# Nanobody design against a bacterial DUF2200 domain-containing protein

The target is a bacterial DUF2200 domain-containing protein.

Target sequence: MNARLFAMRFADLYPAYVNKAEGKGRTRDEVDTIIAYATGVSSEDLHALVEDPESSTTVGEFFDQATLPANAHLITGSVCGVKVQEVDDPTMKKIRILDELIDELAKGKAMEKILR

Starting nanobody, numbered sequentially along the chain: QVQLVESGGGSVQAGGSLRLSCVASGDTDDILMMGWFRQAPGKEREGVAALVPEVEGAYYADSVKGRFTVSLDNAKNTVYLQMNSLKPEDTALYYCAAMPPGPDWEKAVGEVEYWGQGTQVTVSA

Predicted starting complex, target first:
């Protein structure tokens, strides 16, 4: 299961995060800010990646290289019935952390509280 | 082997709502993307909405954004399509599908690994 997800192009996954947020009246800019916070990738580099139809960067590659924020240990909660803090695989844990933050955005949480 | 069984189709007036269900059974652990396609008479089958169960992400055709919501109940291996503000042009046979992800998922009929039998949705003016 993880192997198929990790092989997916990140640019193909990214719209799902944006769709979740926009469906609740939040913005793409907020999603991009959260991704930059959670992964250490600048918004400029993120845009270059997701807007390039030739990009081959996979989900696994993107999150393997991600640098979690200093306060990542404060990001707890459950996504898809799984507690983020209990995920063993380090790459999958980074994905679940981002999932939790995007879920908080979609539920109406203020950006300053999301970006702990 | 995966079996997909749709339900919830029917007839409704424009502006109405319907909820489709798709129960997946069998070797479902290898399914990465699930969703809904539809085929109106004389038209090609096209993607409507899809999700990746491992990540709480969803994808929608432009024609249904804001009106349709796809969701998953992992405990029941069931994918739902909530269809609101229905229009006569939504009239079609709706199919549940299991497929690999890809950039043109809406048109990736040939990439679908498993199809359901289809459920008819009819929206009258």

All structures and binding outcomes here are computed predictions, not assay measurements.

## 1. Asp30Ser + Tyr59Thr + Gly102Ala

The starting nanobody is the first baseline. Its Asp30 (CDR1) makes a backbone hydrogen bond with target Arg4, Tyr59 (CDR2) rests on target Ala16 and hydrogen-bonds to the Asp12 backbone, and Gly102 (CDR3) grazes that aspartate.

Together, the substitutions shift predicted binding very unfavorably. No reliable complex emerges. Threonine probably cannot match tyrosine's reach, though its share of the loss is not isolated.

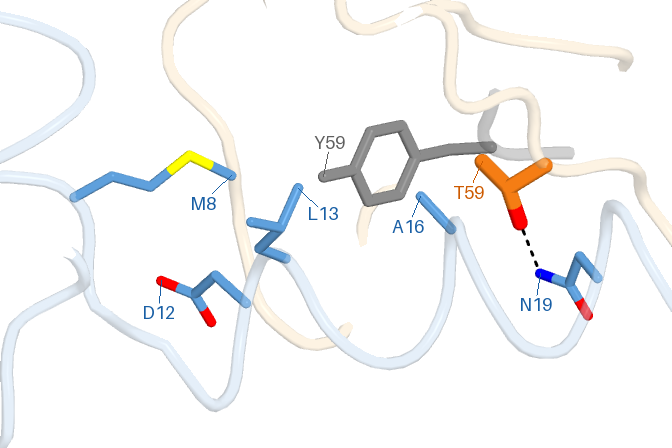
Tyr59Thr near target Asp12, Ala16 and Asn19, with the old side chain gray, the new one orange and target residues blue. Only one of the repeated predictions is pictured each time, with dashes for its possible hydrogen bonds; the text follows the consensus of the predictions, so the two can differ.

## 2. Ala58Gly

Binder Ala58, in CDR2, hydrogen-bonds through its backbone to target Asn19.

Ala58Gly makes for an essentially unchanged binder in the prediction, and the baseline stands. The bond survives, as it needs no side chain, although binder Leu32 loses target Leu5 and binder Glu113 loses its salt bridge to target Arg4.

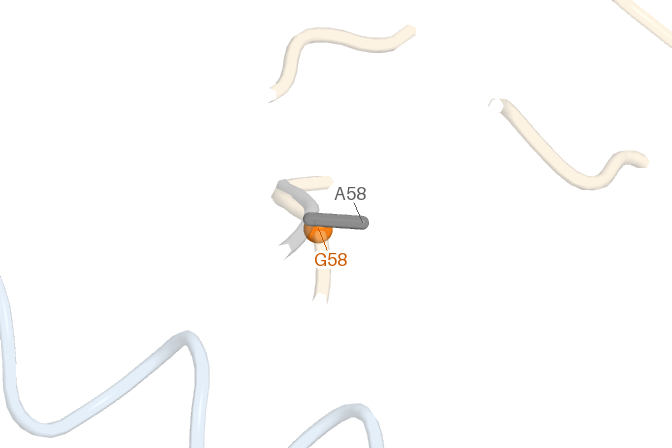
Ala58Gly, with no target residue near enough to draw.

## 3. Gly102Tyr

Binder Gly102 lies just within reach of target Asp12.

With tyrosine here, predicted binding weakens relative to the baseline. The model cannot place the nanobody with confidence. The ring may fit poorly, or the loop may miss glycine's flexibility.

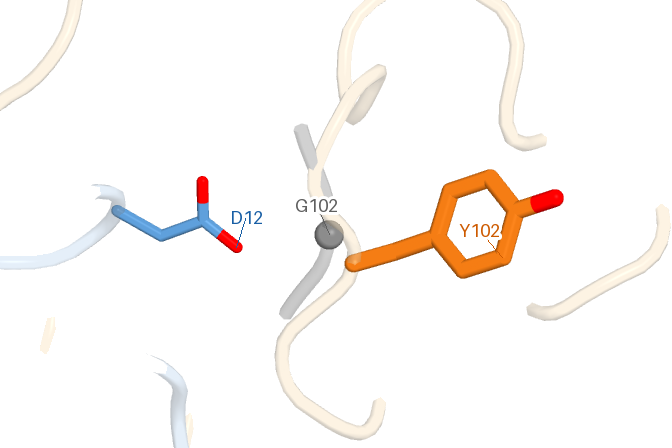
Gly102Tyr beside target Asp12.

## 4. Asp30Glu + Val52Gln + Gly57Asp

Binder Asp30 bonds to target Arg4 through its backbone, while Val52 and Gly57, both in CDR2, brush target Met8 and Ala16, respectively.

The computed verdict on binding is much worse. No dependable pose remains. Polar groups against these nonpolar residues are a plausible cost, but the substitutions cannot be judged separately.

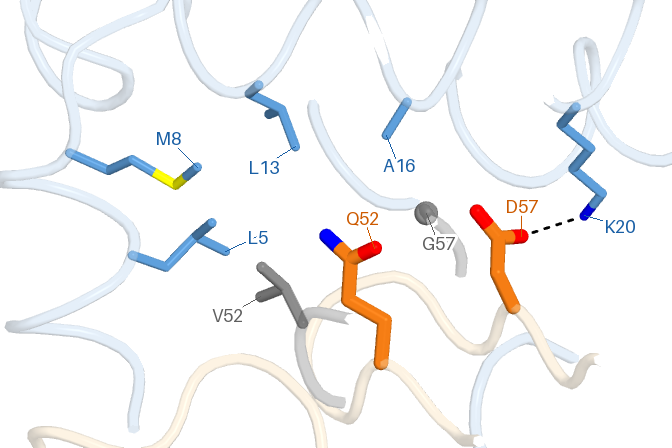
Val52Gln + Gly57Asp among target Met8, Leu13, Ala16 and Lys20.

## 5. Leu32Asp + Pro100Arg

Binder Leu32 (CDR1) sits against target Arg4 and Leu5, and Pro100 (CDR3) skims that arginine.

With both substitutions, the complex is expected to be less stable. Its geometry is uncertain. Aspartate may be a poor neighbor for target Leu5, and the new arginine may repel target Arg4.

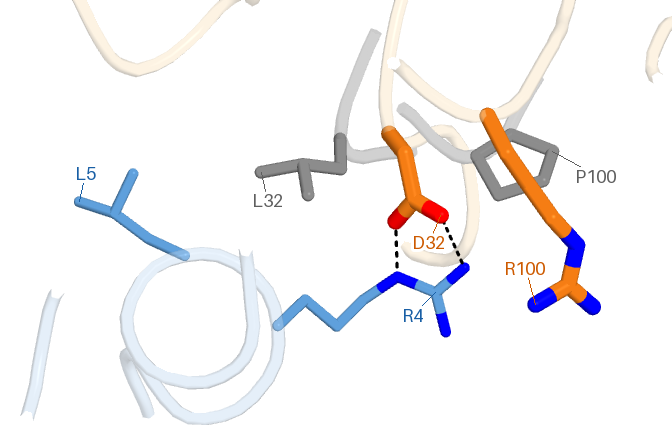
Leu32Asp + Pro100Arg near target Arg4 and Leu5.

## 6. Glu54Tyr + Gly102Asn + Glu113Trp

Binder Glu54 (CDR2) contacts target Met1 and holds Arg96 by a salt bridge and a backbone hydrogen bond. Binder Gly102 borders target Asp12, and Glu113 (CDR3) pairs with target Arg4.

If these substitutions are introduced, the prediction is impaired binding. No trustworthy pose results. Removing the acidic partners of both target arginines is one possible cause.

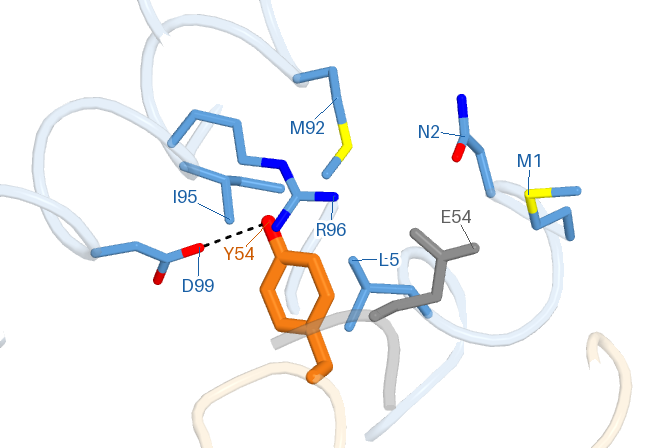
Glu54Tyr near target Met1, Leu5, Met92 and Arg96.

## 7. Glu54Ser + Pro101Arg + Gly102Leu

Binder Glu54 pairs with target Arg96, Pro101 (CDR3) leans on target Met8, and Gly102 is marginally in contact with target Asp12.

This combination leaves predicted binding about where it was and is not adopted. Binder Ser54 keeps the Met1 contact and the backbone bond to Arg96, without the salt bridge. Binder Arg101 finds no stable partner, but Leu102 covers target Met8 and Asp12, so bulk at 102 is not always harmful. Elsewhere, binder Asn74 gains target Cys80 and binder Val55 loses target Leu13. Gains and losses may cancel.

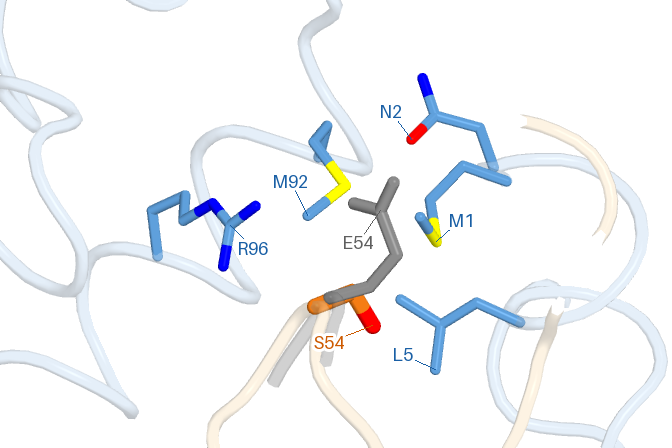
Glu54Ser near target Met1, Leu5 and Arg96.

## 8. Leu32Val + Glu54Gln + Glu56Arg

Binder Leu32 contacts target Arg4 and Leu5, and Glu54 pairs with target Arg96. Binder Glu56 (CDR2) forms a salt bridge with target Lys20 and touches Val79 and Cys80, hydrogen-bonding to the latter's backbone, but sits near the like charge of target Asp103.

These substitutions make for a better predicted binder, which becomes the baseline. Binder Val32 keeps leucine's partners, and Gln54 hydrogen-bonds to target Asn2 and Arg96 while touching Leu5. Binder Arg56 forms salt bridges with target Asp99, Glu100 and Asp103, despite nearby Lys20 and Lys107. Binder Asn74 gains target Cys80, and Val55 leaves target Leu13. Matching the acidic patch likely helps, though no substitution is tested alone.

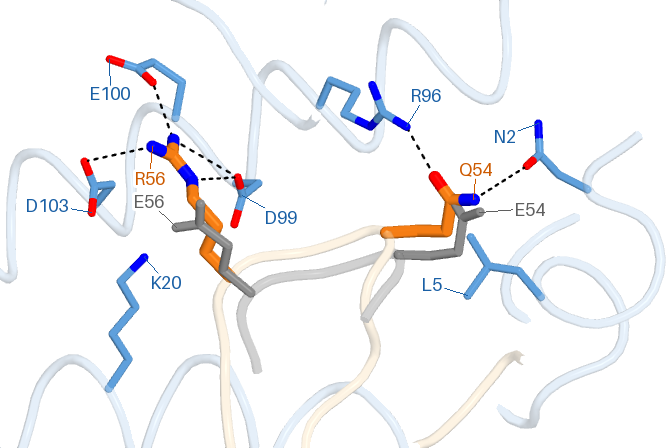
Glu56Arg + Glu54Gln with target Asn2, Arg96, Asp99, Glu100 and Asp103.

## 9. Arg56Gly + Pro103Glu + Glu113Asp

Binder Arg56 engages the acidic patch, Pro103 (CDR3) rests on target Asp12, and Glu113 pairs with target Arg4.

The computed call is weaker binding than the baseline. Binder Gly56 only skims target Lys20 and Cys80. Binder Glu103 pairs with target Arg9 but approaches the like charge of Asp12, while Asp113 keeps its salt bridge. New contacts from binder Val55 and Leu72 do not compensate, and losing the arginine's salt bridges is the likeliest cost.

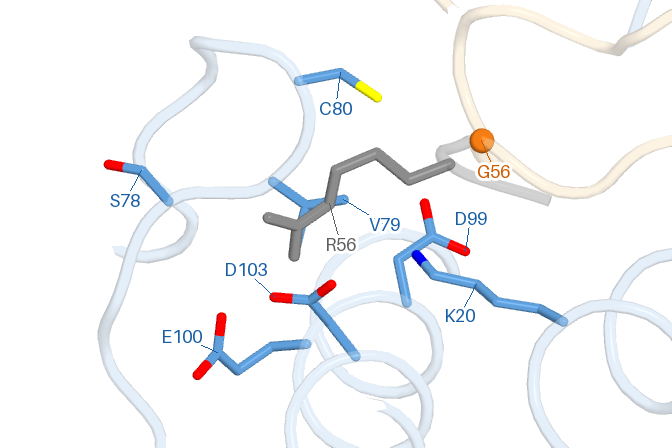
Arg56Gly near target Lys20, Asp99, Glu100 and Asp103.

## 10. Val32Ile + Val52Ile + Pro101Leu

Binder Val32 meets target Arg4 and Leu5, while Val52 and Pro101 both lie against target Met8.

The predicted verdict for these larger side chains is worsened binding. All keep their partners, and binder Leu101 adds target Asp12 as Pro103 loses it. The contacts do not explain the decline.

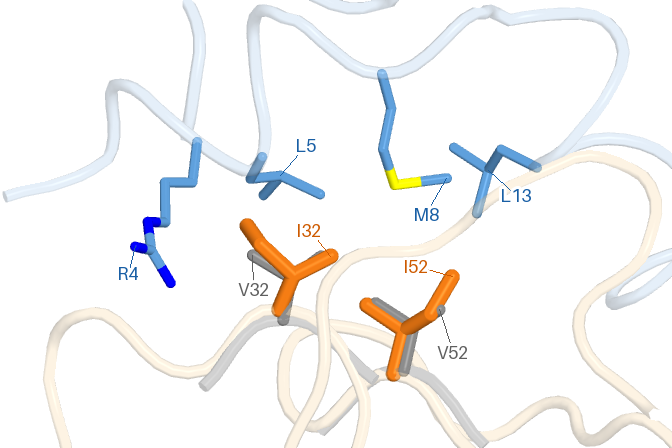
Val32Ile + Val52Ile beside target Arg4, Leu5, Met8 and Leu13.

## 11. Val52Lys

Binder Val52 sits against target Met8.

Assuming the binder acquires Val52Lys, the complex should be far less stable in the model. No credible pose is found. A long, charged side chain probably suits this nonpolar spot poorly, consistent with the earlier loss involving glutamine here.

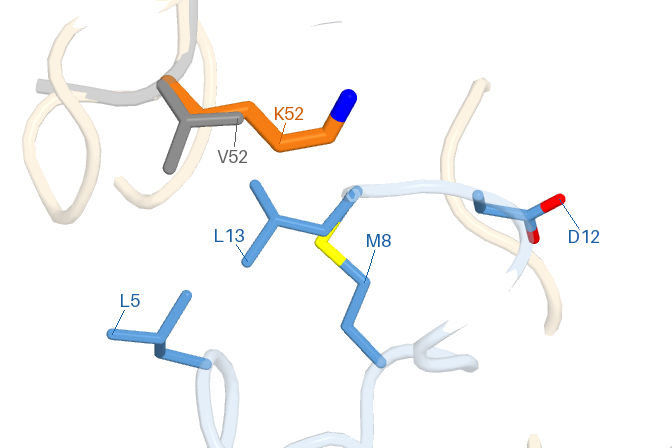
Val52Lys laid onto the baseline pose, near target Leu5, Met8, Asp12 and Leu13.

## 12. Val55Arg + Ala58Ile + Pro100Gln

Binder Val55 (CDR2) now contacts target Asp99, Ala58 bonds through its backbone to target Asn19, and Pro100 grazes target Arg4.

Introducing this set is predicted to impair binding severely. The binding mode is unresolved. Arginine may bury its charge near target Leu13 and Tyr17, and isoleucine may crowd position 58, but neither effect is isolated.

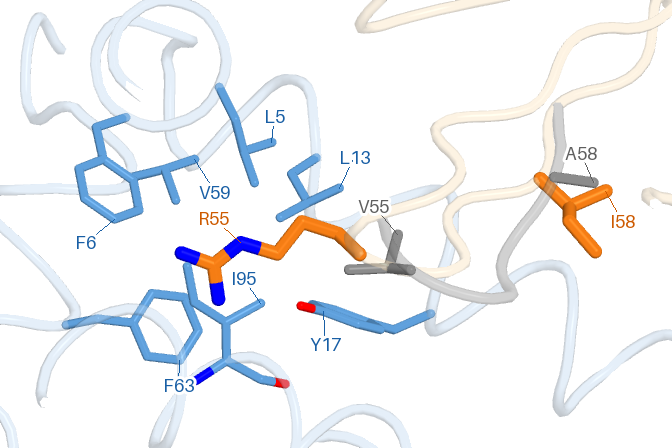
Val55Arg + Ala58Ile laid onto the baseline pose, with target Leu5, Leu13, Tyr17 and Ile95.

## 13. Gln54Tyr

Binder Gln54 hydrogen-bonds to target Asn2 and Arg96 and touches Leu5.

Placed in the baseline, tyrosine shifts predicted binding unfavorably. It lies against target Leu5 and Met92, but the hydrogen bonds disappear, including the backbone bond to Arg96 that glutamate, serine and glutamine all allow. Added nonpolar contact apparently cannot replace them.

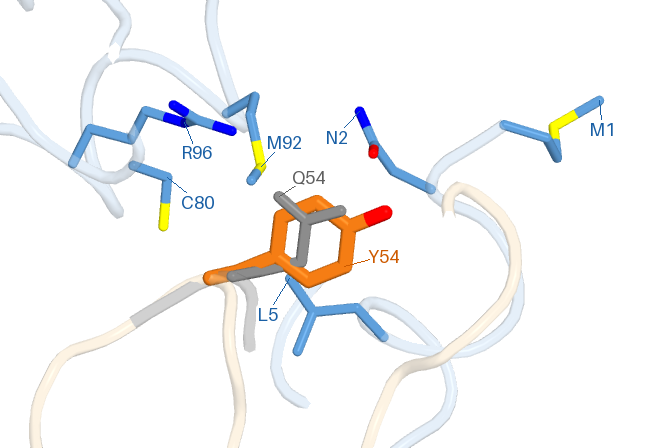
Gln54Tyr among target Asn2, Leu5, Met92 and Arg96.

## 14. Gln54Tyr + Ala58Ile

Binder Gln54 bonds to target Asn2 and Arg96, and the Ala58 backbone to target Asn19.

The pair makes for a far worse predicted binder. No pose can be trusted. The loss exceeds that from Gln54Tyr alone, implicating Ala58Ile, whose branched side chain may crowd or distort the loop.

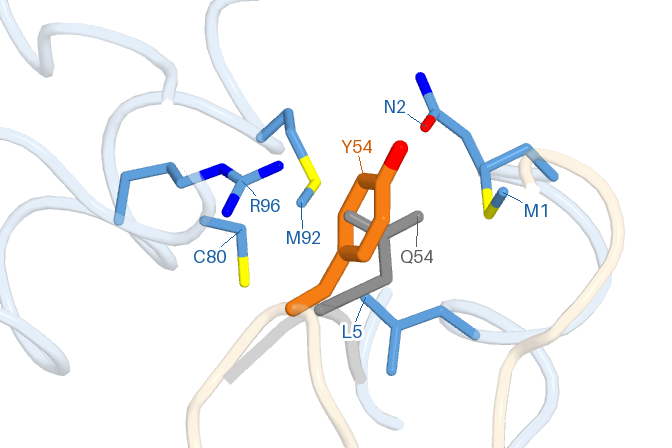
Gln54Tyr near target Asn2, Leu5, Met92 and Arg96.

## 15. Pro53Thr

Binder Pro53, in CDR2, has only glancing contact with target Cys80.

The computed call for Pro53Thr is improved binding, and it joins the baseline. Threonine's contact is just as faint, but neighboring Val52 gains target Leu13, while binder Pro103 loses target Asp12. The benefit may be indirect, with the loop settling better once proline's constraint is removed.

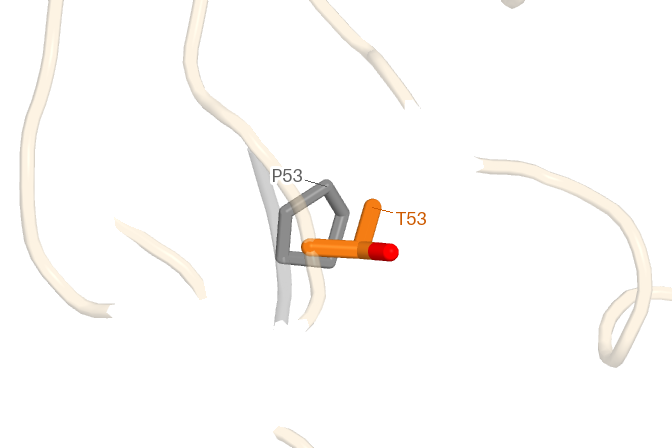
Pro53Thr, with no target residue close enough to show.

## 16. Val55Ile + Ala58Gly

Binder Val55 lies against target Asp99, and the Ala58 backbone bonds to target Asn19.

The predicted verdict is improved binding, and both substitutions are carried forward. Binder Ile55 reaches target Leu13 and Tyr17, a natural match for its hydrocarbon side chain, and Gly58 keeps the backbone bond. Since Ala58Gly alone was neutral, isoleucine probably supplies the gain, although that comparison used an earlier baseline.

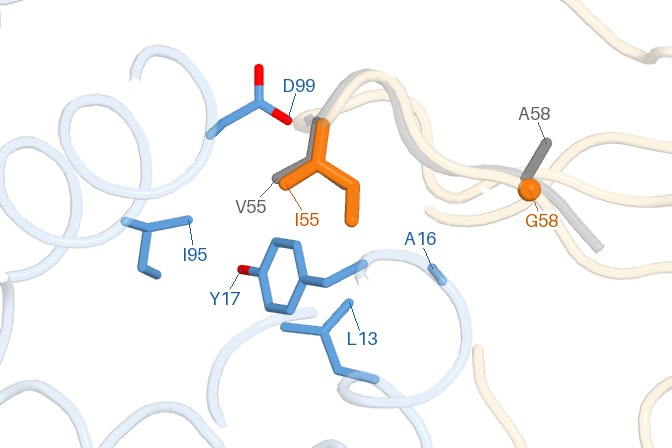
Val55Ile + Ala58Gly with target Leu13, Ala16, Tyr17 and Asp99.

## 17. Asp29Ser + Gly57Gln

Binder Asp29 (CDR1) grazes target Met1, and Gly57 lightly contacts target Ala16, Lys20 and Asp99.

With these substitutions, the complex is expected to be much less stable. The model settles on no convincing pose. Both variants that replace Gly57 fare very poorly, suggesting little room there, though each carries other changes.

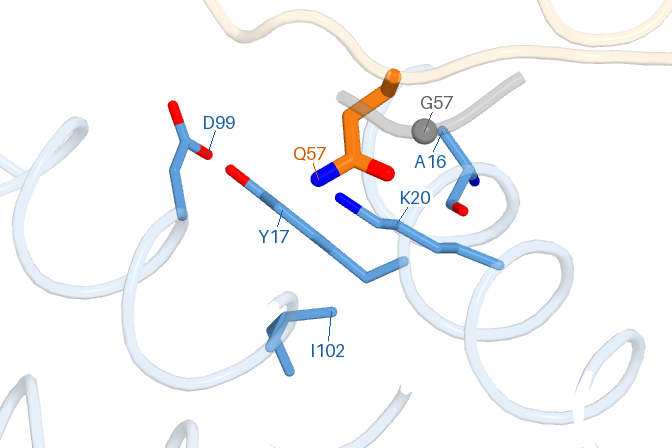
Gly57Gln among target Ala16, Tyr17, Lys20 and Asp99.

## 18. Val32Thr + Ile55Tyr + Pro103Ser

Binder Val32 contacts target Arg4 and Leu5, Ile55 sits against target Leu13 and Tyr17, and Pro103 skims target Asp12.

If this set is introduced, the prediction is severe impairment. No reliable placement results. Tyrosine may overfill the space that suits isoleucine, but the other substitutions could contribute.

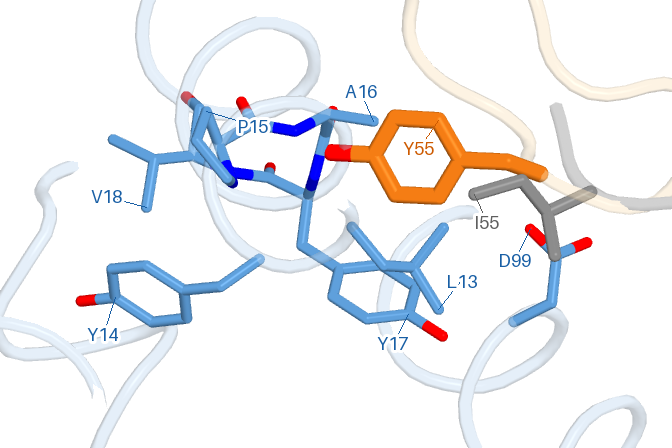
Ile55Tyr laid onto the baseline pose, near target Leu13, Ala16, Tyr17 and Asp99.

## What the predictions favor

The best design is variant 16, carrying Leu32Val + Pro53Thr + Glu54Gln + Val55Ile + Glu56Arg + Ala58Gly. Its predicted binding is far better than the starting nanobody's, with moderate confidence in the interface.

Final sequence: QVQLVESGGGSVQAGGSLRLSCVASGDTDDIVMMGWFRQAPGKEREGVAALVTQIRGGYYADSVKGRFTVSLDNAKNTVYLQMNSLKPEDTALYYCAAMPPGPDWEKAVGEVEYWGQGTQVTVSA

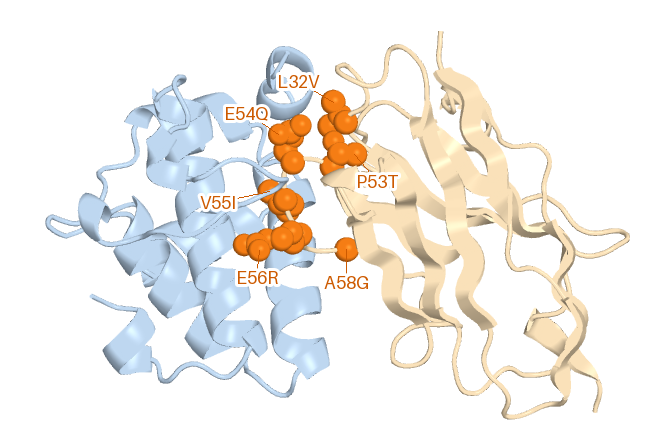
The final complex, with the target pale blue, the binder pale orange and side chains that differ from the start as orange spheres.

CDR2 carries most of the modelled interface. The predictions favor arginine at binder position 56, facing target Asp99, Glu100 and Asp103, and compact nonpolar side chains beside it: Val52 against target Met8 and Leu13, and Ile55 against target Leu13 and Tyr17. They prefer threonine to proline at 53, and glutamine to tyrosine at 54, where a hydrogen bond to target Arg96 persists. Binder positions 57 and 58 appear to need small residues, with the backbone at 58 bonding to target Asn19, and Tyr59 is retained against target Asp12 and Ala16.

Around this core, binder Asp30, Val32 and Glu113 hold target Arg4 by a backbone bond, packing and a salt bridge, respectively. Binder Pro101 covers target Met8, and framework Lys65 and Asn74 reach target Asn19 and Cys80.

The predictions argue most directly against lysine at binder position 52, tyrosine at 54 or 102, and isoleucine at 58. More tentatively, because the evidence comes from combined substitutions, they disfavor polar residues at 32, arginine or tyrosine at 55, and replacing Arg56, Gly57 or Tyr59.